Researcher: The target is the large ribosomal subunit protein uL22: MAKGHRSQIKRERNAQKDTRPSAKLSYARVSVQKACFVLDAIRGKDVQTALAILAYNPRYASGVIEKLLKSAIANAENNNGMNTENLYIAECYANKGPTMKRVRPRAQGRAYRIEKRMSHITIVLDER

The starting design is a 63-residue minibinder: PPSAREILERAVAEANRNPGSPLARRRLEAAKRRAAEDDVGFAVIEDERNGLPVYQLYFEDDH

Predicted structure:
């Protein structure tokens, strides 16, 4: 009669809970590609270095992501009691948001479309 | 009549005043969609406080 219980199999659950401080930005007026380009530059960096990279990058997406990072830092300090000096960007990613299409009527009855690409951006911080 | 910007401002304020309210959440989602459709430059950052959502609203023309 088999009596073994595979308690070792349960350890797969160790990485499932995420209590790390984070912030999410919805309906960012930045394409996923442009957002990812900036996020790649800051992934894994301490927050002081990431803020410097964002502050000196002239891209529109850098300004948007800088606001999001500042919010995540405030969350880490206020909700988790973490020290800003120890914070780093553990994860960051962008998901495709809706593409808004508009048809503009014109005086001659002619219409044309305008496409607005958006993204949803997430930053997760942790302490080292 | 209130603009899409004003409606969004009110919806964010209501969602923060009534955290976790399903009605406030629905109104906020509708307001975000309307503002996006009206080409309003905005960003809504969703955070968490005490296990409940908290929102911050920014407009692109507010430098």
């Amino acid at each position: 009669m088999a009596k073994g219980h595979r308690s070792q199999i349960k350890r797969e659950r160790n990485a499932q809970k995420d209590t790390r401080p984070s912030a999410k930005l919805s309906y960012a007026r930045v394409s996923v590609q442009k957002a990812c380009f900036v996020l790649d530059a800051i992934r894994g960096k301490d927050v002081q270095t990431a803020l410097a990279i964002l502050a000196y990058n002239p891209r529109y997406a850098s300004g948007v992501i800088e606001k999001l990072l500042k919010s995540a830092i405030a969350n880490a300090e206020n909700n988790n009691g973490m020290n800003t000096e120890n914070l780093y960007i553990a994860e960051c990613y962008a998901n495709k948001g809706p593409t808004m299409k508009r048809v503009r009527p014109r005086a001659q009855g002619r219409a044309y479309r305008i496409e607005k690409r958006m993204s949803h951006i997430t930053i997760v911080l942790d302490e080292r | 009549p209130p603009s899409a910007r004003e409606i969004l401002e009110r919806a964010v304020a209501e969602a923060n005043r009534n955290p976790g309210s399903p009605l406030a959440r629905r109104r906020l989602e509708a307001a975000k969609r309307r503002a996006a459709e009206d080409d309003v430059g905005f960003a809504v950052i969703e955070d968490e406080r005490n296990g409940l959502p908290v929102y911050q609203l920014y407009f692109e023309d507010d430098h």

Which site are we considering?

Modeller: A face of the target where the strand from S22 to A28 lies beside helical residues including K67, S71 and N75, with M100, R102 and M118 on neighbouring strands. All structures and outcomes here are computed, and none is experimentally confirmed. The starting binder has no reliable placement, so its residues have no contacts to quote.

Researcher: Tell me plainly whether L23E, in the binder's second helix, helps or harms binding.

Modeller: Neither, in the prediction. Trading leucine for a charged side chain leaves the binder without a settled position.

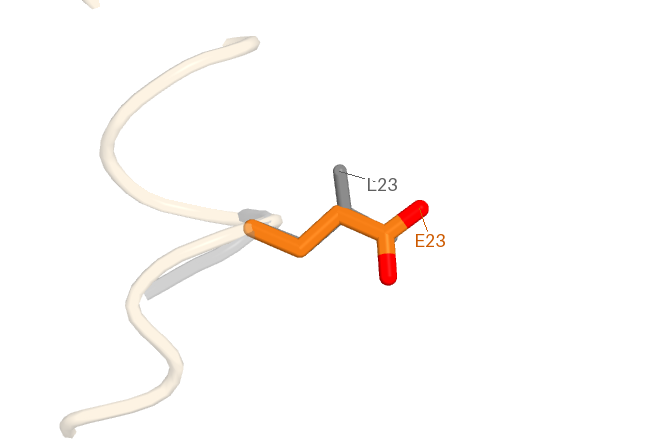
L23E, with the old binder laid onto the new pose and the old side chain gray, the new orange and no target residue (otherwise blue) near enough to draw. Dashes in these pictures mark polar contacts in a single prediction; the text goes by what most predictions agree on, which may be fewer bonds.

Researcher: Does binding get worse or better with the loop change E60Y?

Modeller: Most likely neither. The aromatic ring offers more surface for packing, but the model still cannot place the binder.

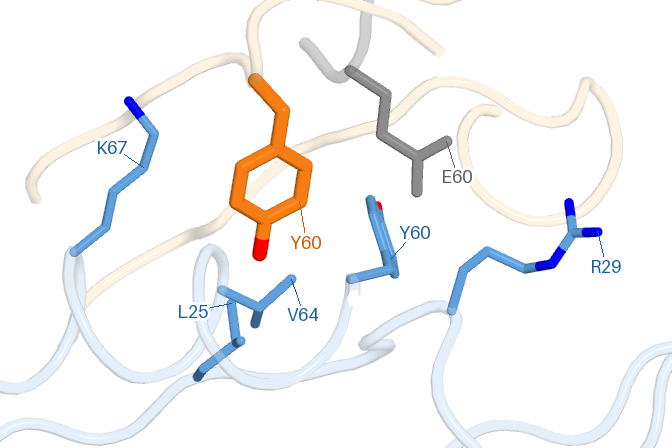
E60Y with target Y60, V64 and K67.

Researcher: Briefly: D39Q/D47N, in a loop and the first strand, and binding?

Modeller: No predicted effect. Two acids become neutral amides, and the placement stays uncertain.

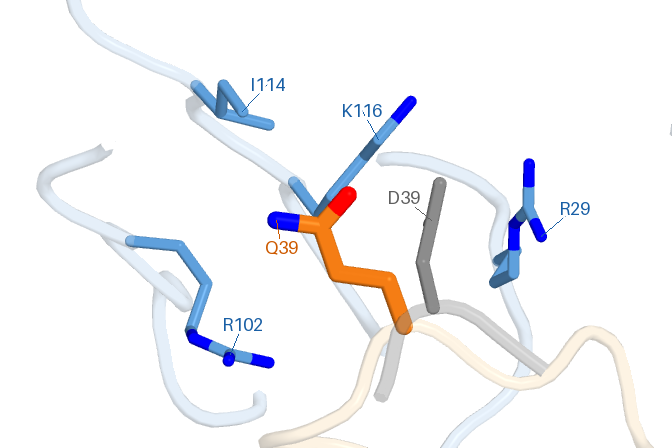
D39Q with target R29, R102 and K116.

Researcher: Is A36K/D47Q, in the second helix and first strand, a better binder than the starting design?

Modeller: No, it is predicted to be poorer. With neither design reliably docked, I cannot blame a contact or either change.

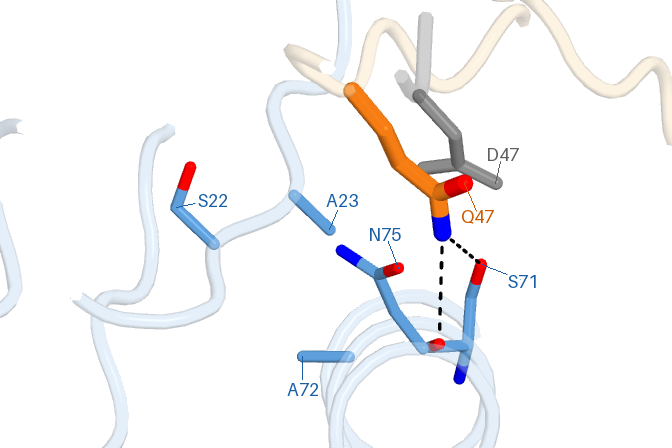
D47Q with target A23, S71 and N75.

Researcher: Is V44Y, in the first strand, an upgrade?

Modeller: No, a predicted downgrade. Valine suits strands well, but there is still no trustworthy complex to explain the loss.

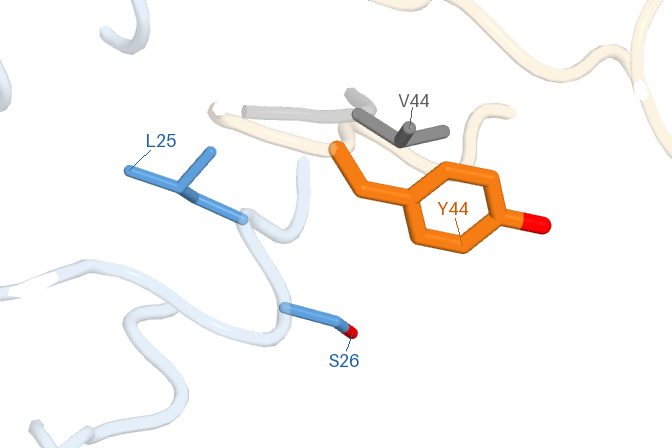
V44Y with target L25 and S26.

Researcher: Does D38Q/E60V, in the second helix and a loop, help or harm?

Modeller: Neither, as modelled. Removing these two negative charges leaves the docking unresolved, so the starting design remains the current lead.

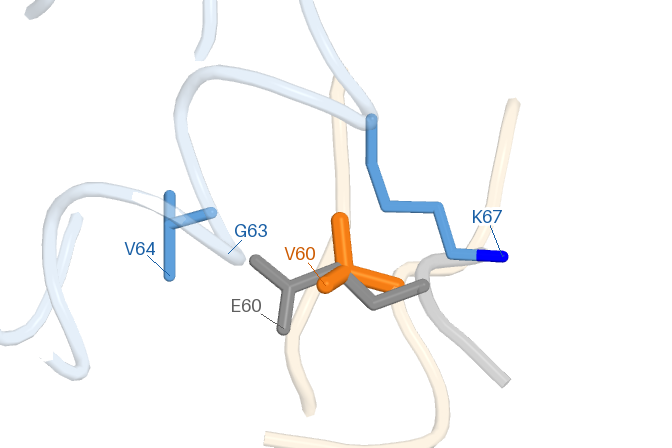
E60V with target G63, V64 and K67, the old binder laid onto the new pose.

Researcher: A36V/A43F enlarges alanines in the second helix and first strand. Worse or better?

Modeller: Far better, most likely, and the binder now docks convincingly. V36 rests against target Y27, M100 and M118, while F43 lies on target L25, A28, V64 and K67. Burying nonpolar surface probably anchors the binder, though this variant cannot divide the credit. Both changes carry forward in the current lead.

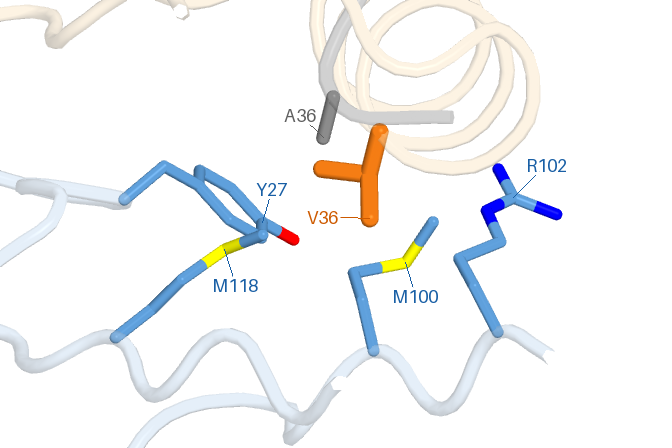
A36V with target Y27, M100 and M118.

Researcher: Binder E37, in the second helix, grazes target M100 and R102, and Y58, in the second strand, leans on target K67. E37I/Y58F and binding?

Modeller: No effect is expected. I37 hydrogen-bonds to target R102 through its backbone, which needs no particular side chain. F58 keeps the K67 contact, suggesting that the ring matters more than the hydroxyl.

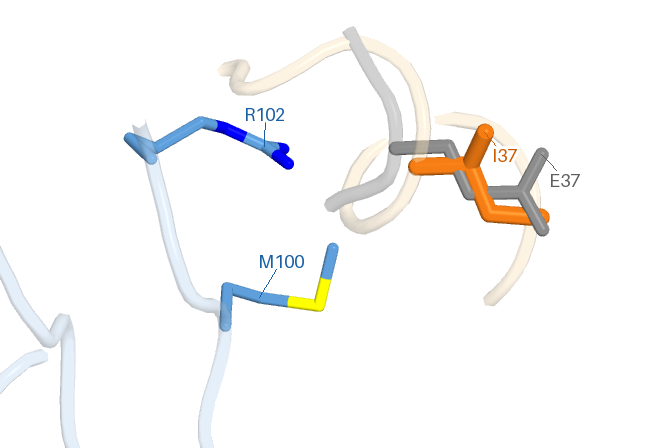
E37I with target M100 and R102.

Researcher: Binder F42, in the first strand, sits against target Y27. Is F42Y a better binder than the current lead?

Modeller: No, it is predicted to be far poorer, and the reliable placement disappears. The only addition is a hydroxyl, which may crowd its surroundings or be buried without a partner.

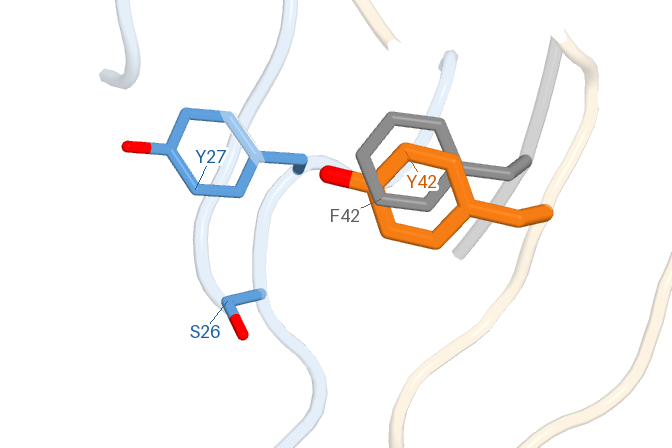
F42Y with target S26 and Y27.

Researcher: Is G41I/E48D an upgrade? The binder's loop residue G41 brushes target R29, and the backbone of E48, in the first strand, hydrogen-bonds to target N79.

Modeller: No, a predicted downgrade. I41 still only brushes R29, and the D48 backbone bonds to target S22 and N75. Binder V44 loses its backbone pairing with target S26, and binder I45 leaves target L25. The strand may sit less well, but I cannot say which change is responsible.

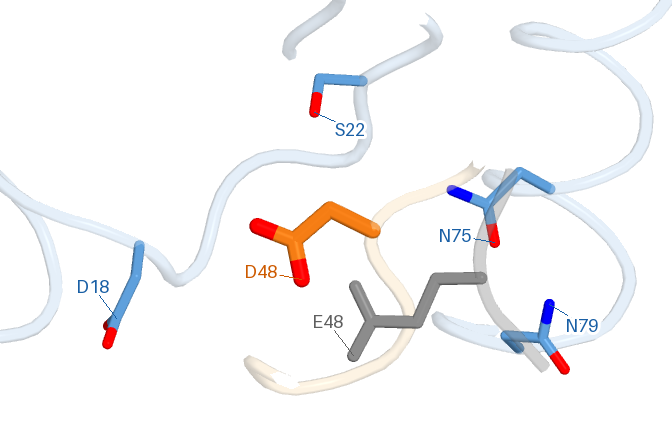
E48D with target S22, N75 and N79.

Researcher: Binder D47, in the first strand, hydrogen-bonds to target S71. Does D47L help or harm?

Modeller: It helps, in the prediction, and joins the current lead. Leucine nestles against target A23, S71 and N75, a spot that probably prefers nonpolar bulk to a partly buried charge. Binder E29 also gains contact with target Y27, while the V44 pairing with target S26 lapses. The poorer G41I/E48D shares those shifts, so the leucine packing is the likelier explanation.

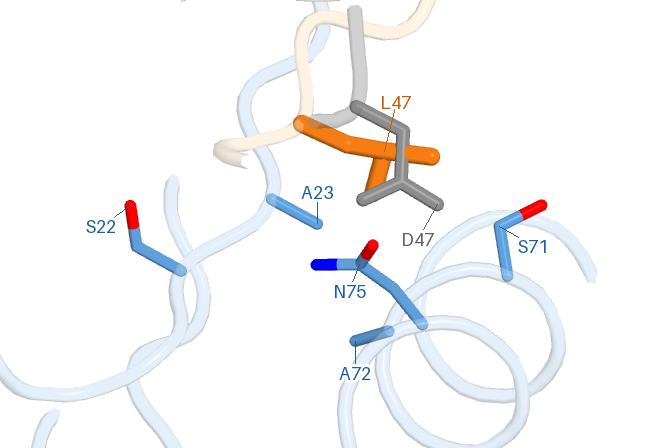
D47L with target A23, S71 and N75.

Researcher: Binder I45, in the first strand, contacts target L68 and S71, and the binder's loop residue E60 hydrogen-bonds to target Y60. Worse or better with I45L/E60K?

Modeller: Far worse, most likely, with no dependable docking left. Leucine branches differently from isoleucine and may fit poorly, while lysine reverses the charge of a hydrogen-bonding partner. Either could be the cause.

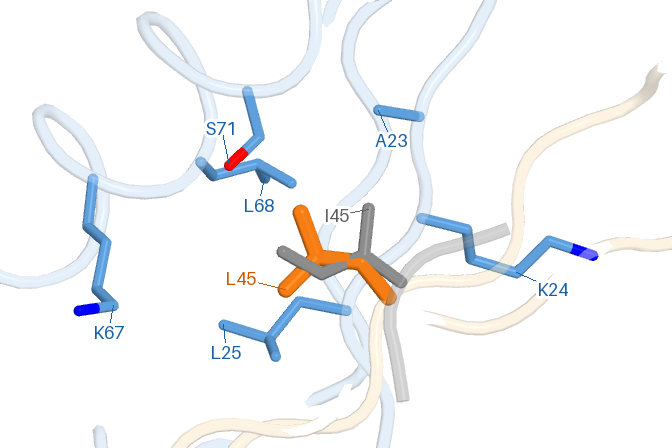
I45L with target L25, L68 and S71.

Researcher: Briefly: V36R/I45T? Binder V36 lies on target Y27, M100 and M118, with a backbone bond to R102, and I45 lies on target L68 and S71.

Modeller: It severely impairs predicted binding, and the model can no longer place the binder. Two nonpolar contacts turn polar at once, and arginine may also be repelled by target R102. Their separate costs are unknown here.

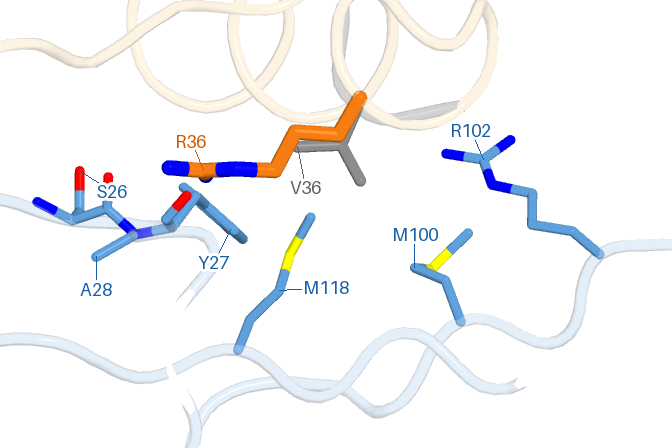
V36R with target Y27, M100, R102 and M118, the variant laid onto the earlier design's pose.

Researcher: Binder E29, in the second helix, touches and hydrogen-bonds to target Y27, while L47 sits against target A23, S71 and N75. Is E29F/L47R a better binder than the current lead?

Modeller: No, a poorer one by prediction. F29 finds no lasting contact, and R47 only skims target A74, N75 and N78. Giving up the leucine packing is a plausible cause, though the changes come together.

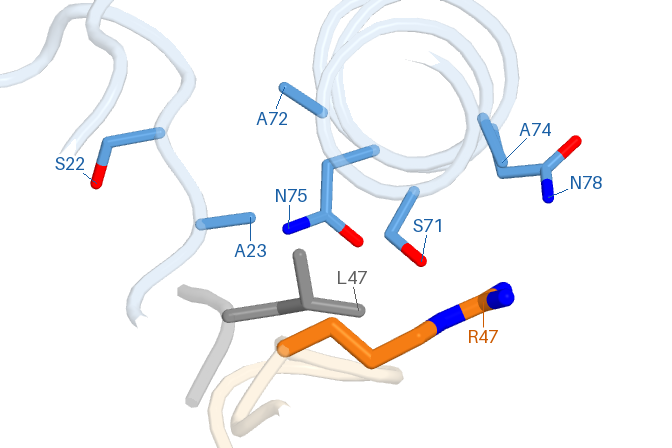
L47R with target A74, N75 and N78.

Researcher: Is E29R alone, replacing that same partner of target Y27, an upgrade?

Modeller: No, more of a predicted sidegrade. The arginine makes no stable contact, while binder V44 regains its pairing with target S26. The glutamate's bond seems dispensable, which points further toward L47R as the cost in the previous variant.

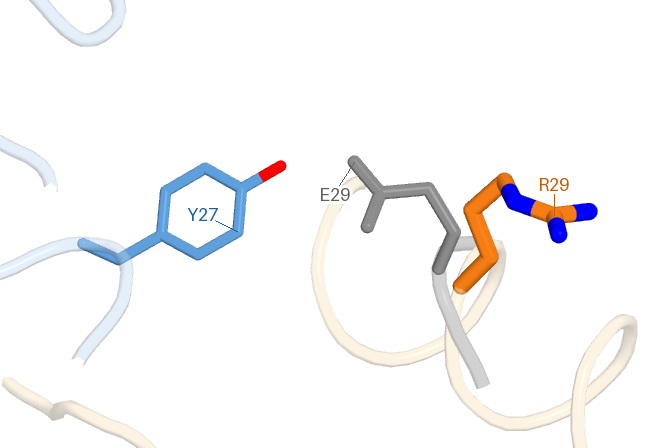
E29R with target Y27.

Researcher: Binder G41 is at the fringe of target R29, and R49, in the first strand, hydrogen-bonds to target N75 and rests on N79. Does G41N/R49V help or harm?

Modeller: It is predicted to help, and both changes enter the current lead. N41 stays peripheral, and V49 keeps the N79 contact without the hydrogen bond. Binder V44 pairs with target S26 again, I45 adds target L25 and K67, and binder E29 leaves target Y27. Valine may steady the strand, but E29R shows similar shifts without a gain, so the contacts explain this only partly.

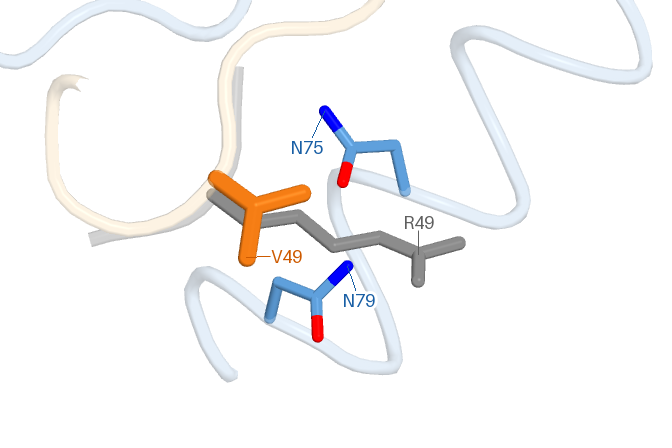
R49V with target N75 and N79.

Researcher: Binder I45 now touches target L25, K67, L68 and S71. Worse or better with I45T alone?

Modeller: Far worse, most likely. Threonine keeps only L68. Binder V44 loses its pairing with target S26, and binder D39 its salt bridge to target R102, despite new hydrogen bonds elsewhere. Threonine branches like isoleucine but is smaller and polar, so this position probably needs the full nonpolar shape. That fits both earlier variants altering I45.

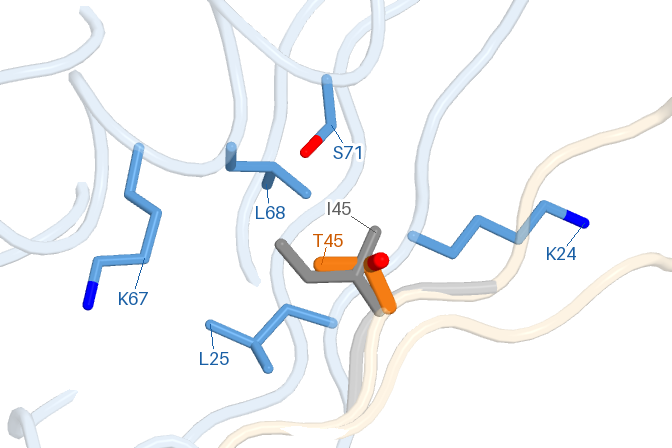
I45T with target L25, K67, L68 and S71.

Researcher: V36A and binding? It restores alanine where the valine meets target Y27, M100 and M118.

Modeller: No effect in the model, so valine stays. Alanine loses M100 but still reaches Y27 and M118. This suggests that F43 supplies most of the gain from A36V/A43F, although the binder has changed elsewhere since.

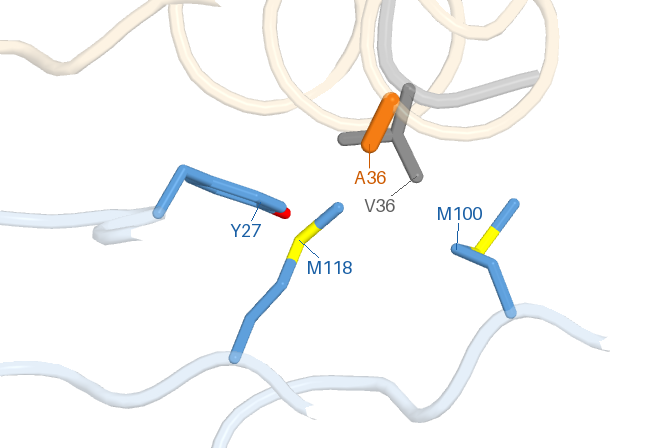
V36A with target Y27, M100 and M118.

Researcher: Binder V49 rests on target N79, and Y58 on target K67. Is V49L/Y58Q a better binder than the current lead?

Modeller: No, it is expected to be poorer. L49 keeps N79, but Q58 hardly reaches K67. Binder I45 also loses target L25 and K67, and the V44 pairing goes. Since phenylalanine is tolerated at 58, losing the ring is a reasonable suspect, though leucine may also unsettle the strand.

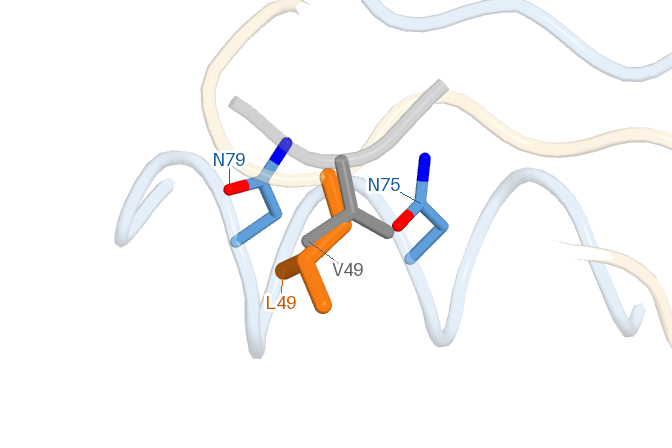
V49L with target N75 and N79.

Researcher: Which design is best overall?

Modeller: The one carrying A36V/G41N/A43F/D47L/R49V, with a confidently modelled interface and far better predicted binding than the start: PPSAREILERAVAEANRNPGSPLARRRLEAAKRRAVEDDVNFFVIELEVNGLPVYQLYFEDDH

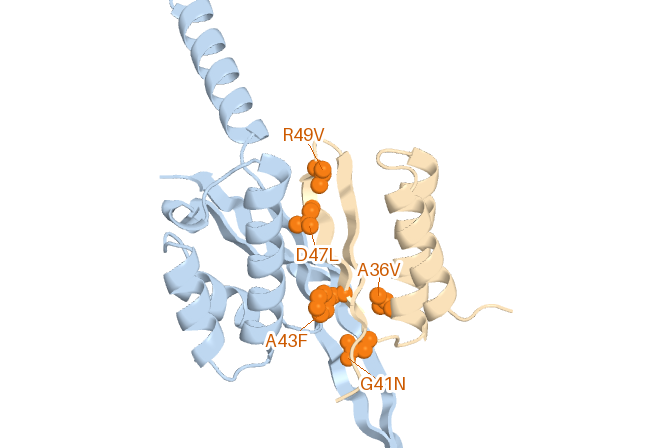
The final complex, with the target pale blue, the binder pale orange and side chains that differ from the start as orange spheres.

Researcher: What does this target want from a binder?

Modeller: The predictions favor a strand that pairs with the target's own, binder V44 and E46 bonding backbone to backbone with target S26 and K24. Along it they favor nonpolar side chains: phenylalanine at 43 against target L25 and K67, isoleucine at 45 against L25, K67, L68 and S71, leucine at 47 against A23, S71 and N75, and perhaps valine at 49 against N79. Target Y27 suits phenylalanine at binder position 42 and a small nonpolar residue at 36, and target K67 seems to suit an aromatic ring at 58.

Polar contacts surround that core. Binder D39 forms salt bridges with target R29, R102 and K116, while binder Q56 and E60 hydrogen-bond to target S71 and Y60, though no variant isolates their value in the docked binder.

The clearest things to avoid are tyrosine at 42 and threonine at 45, followed by aspartate at 47. Arginine at 47, long positive side chains at 36, leucine at 45, lysine at 60 and glutamine at 58 are also suspect, but each appears only alongside another change.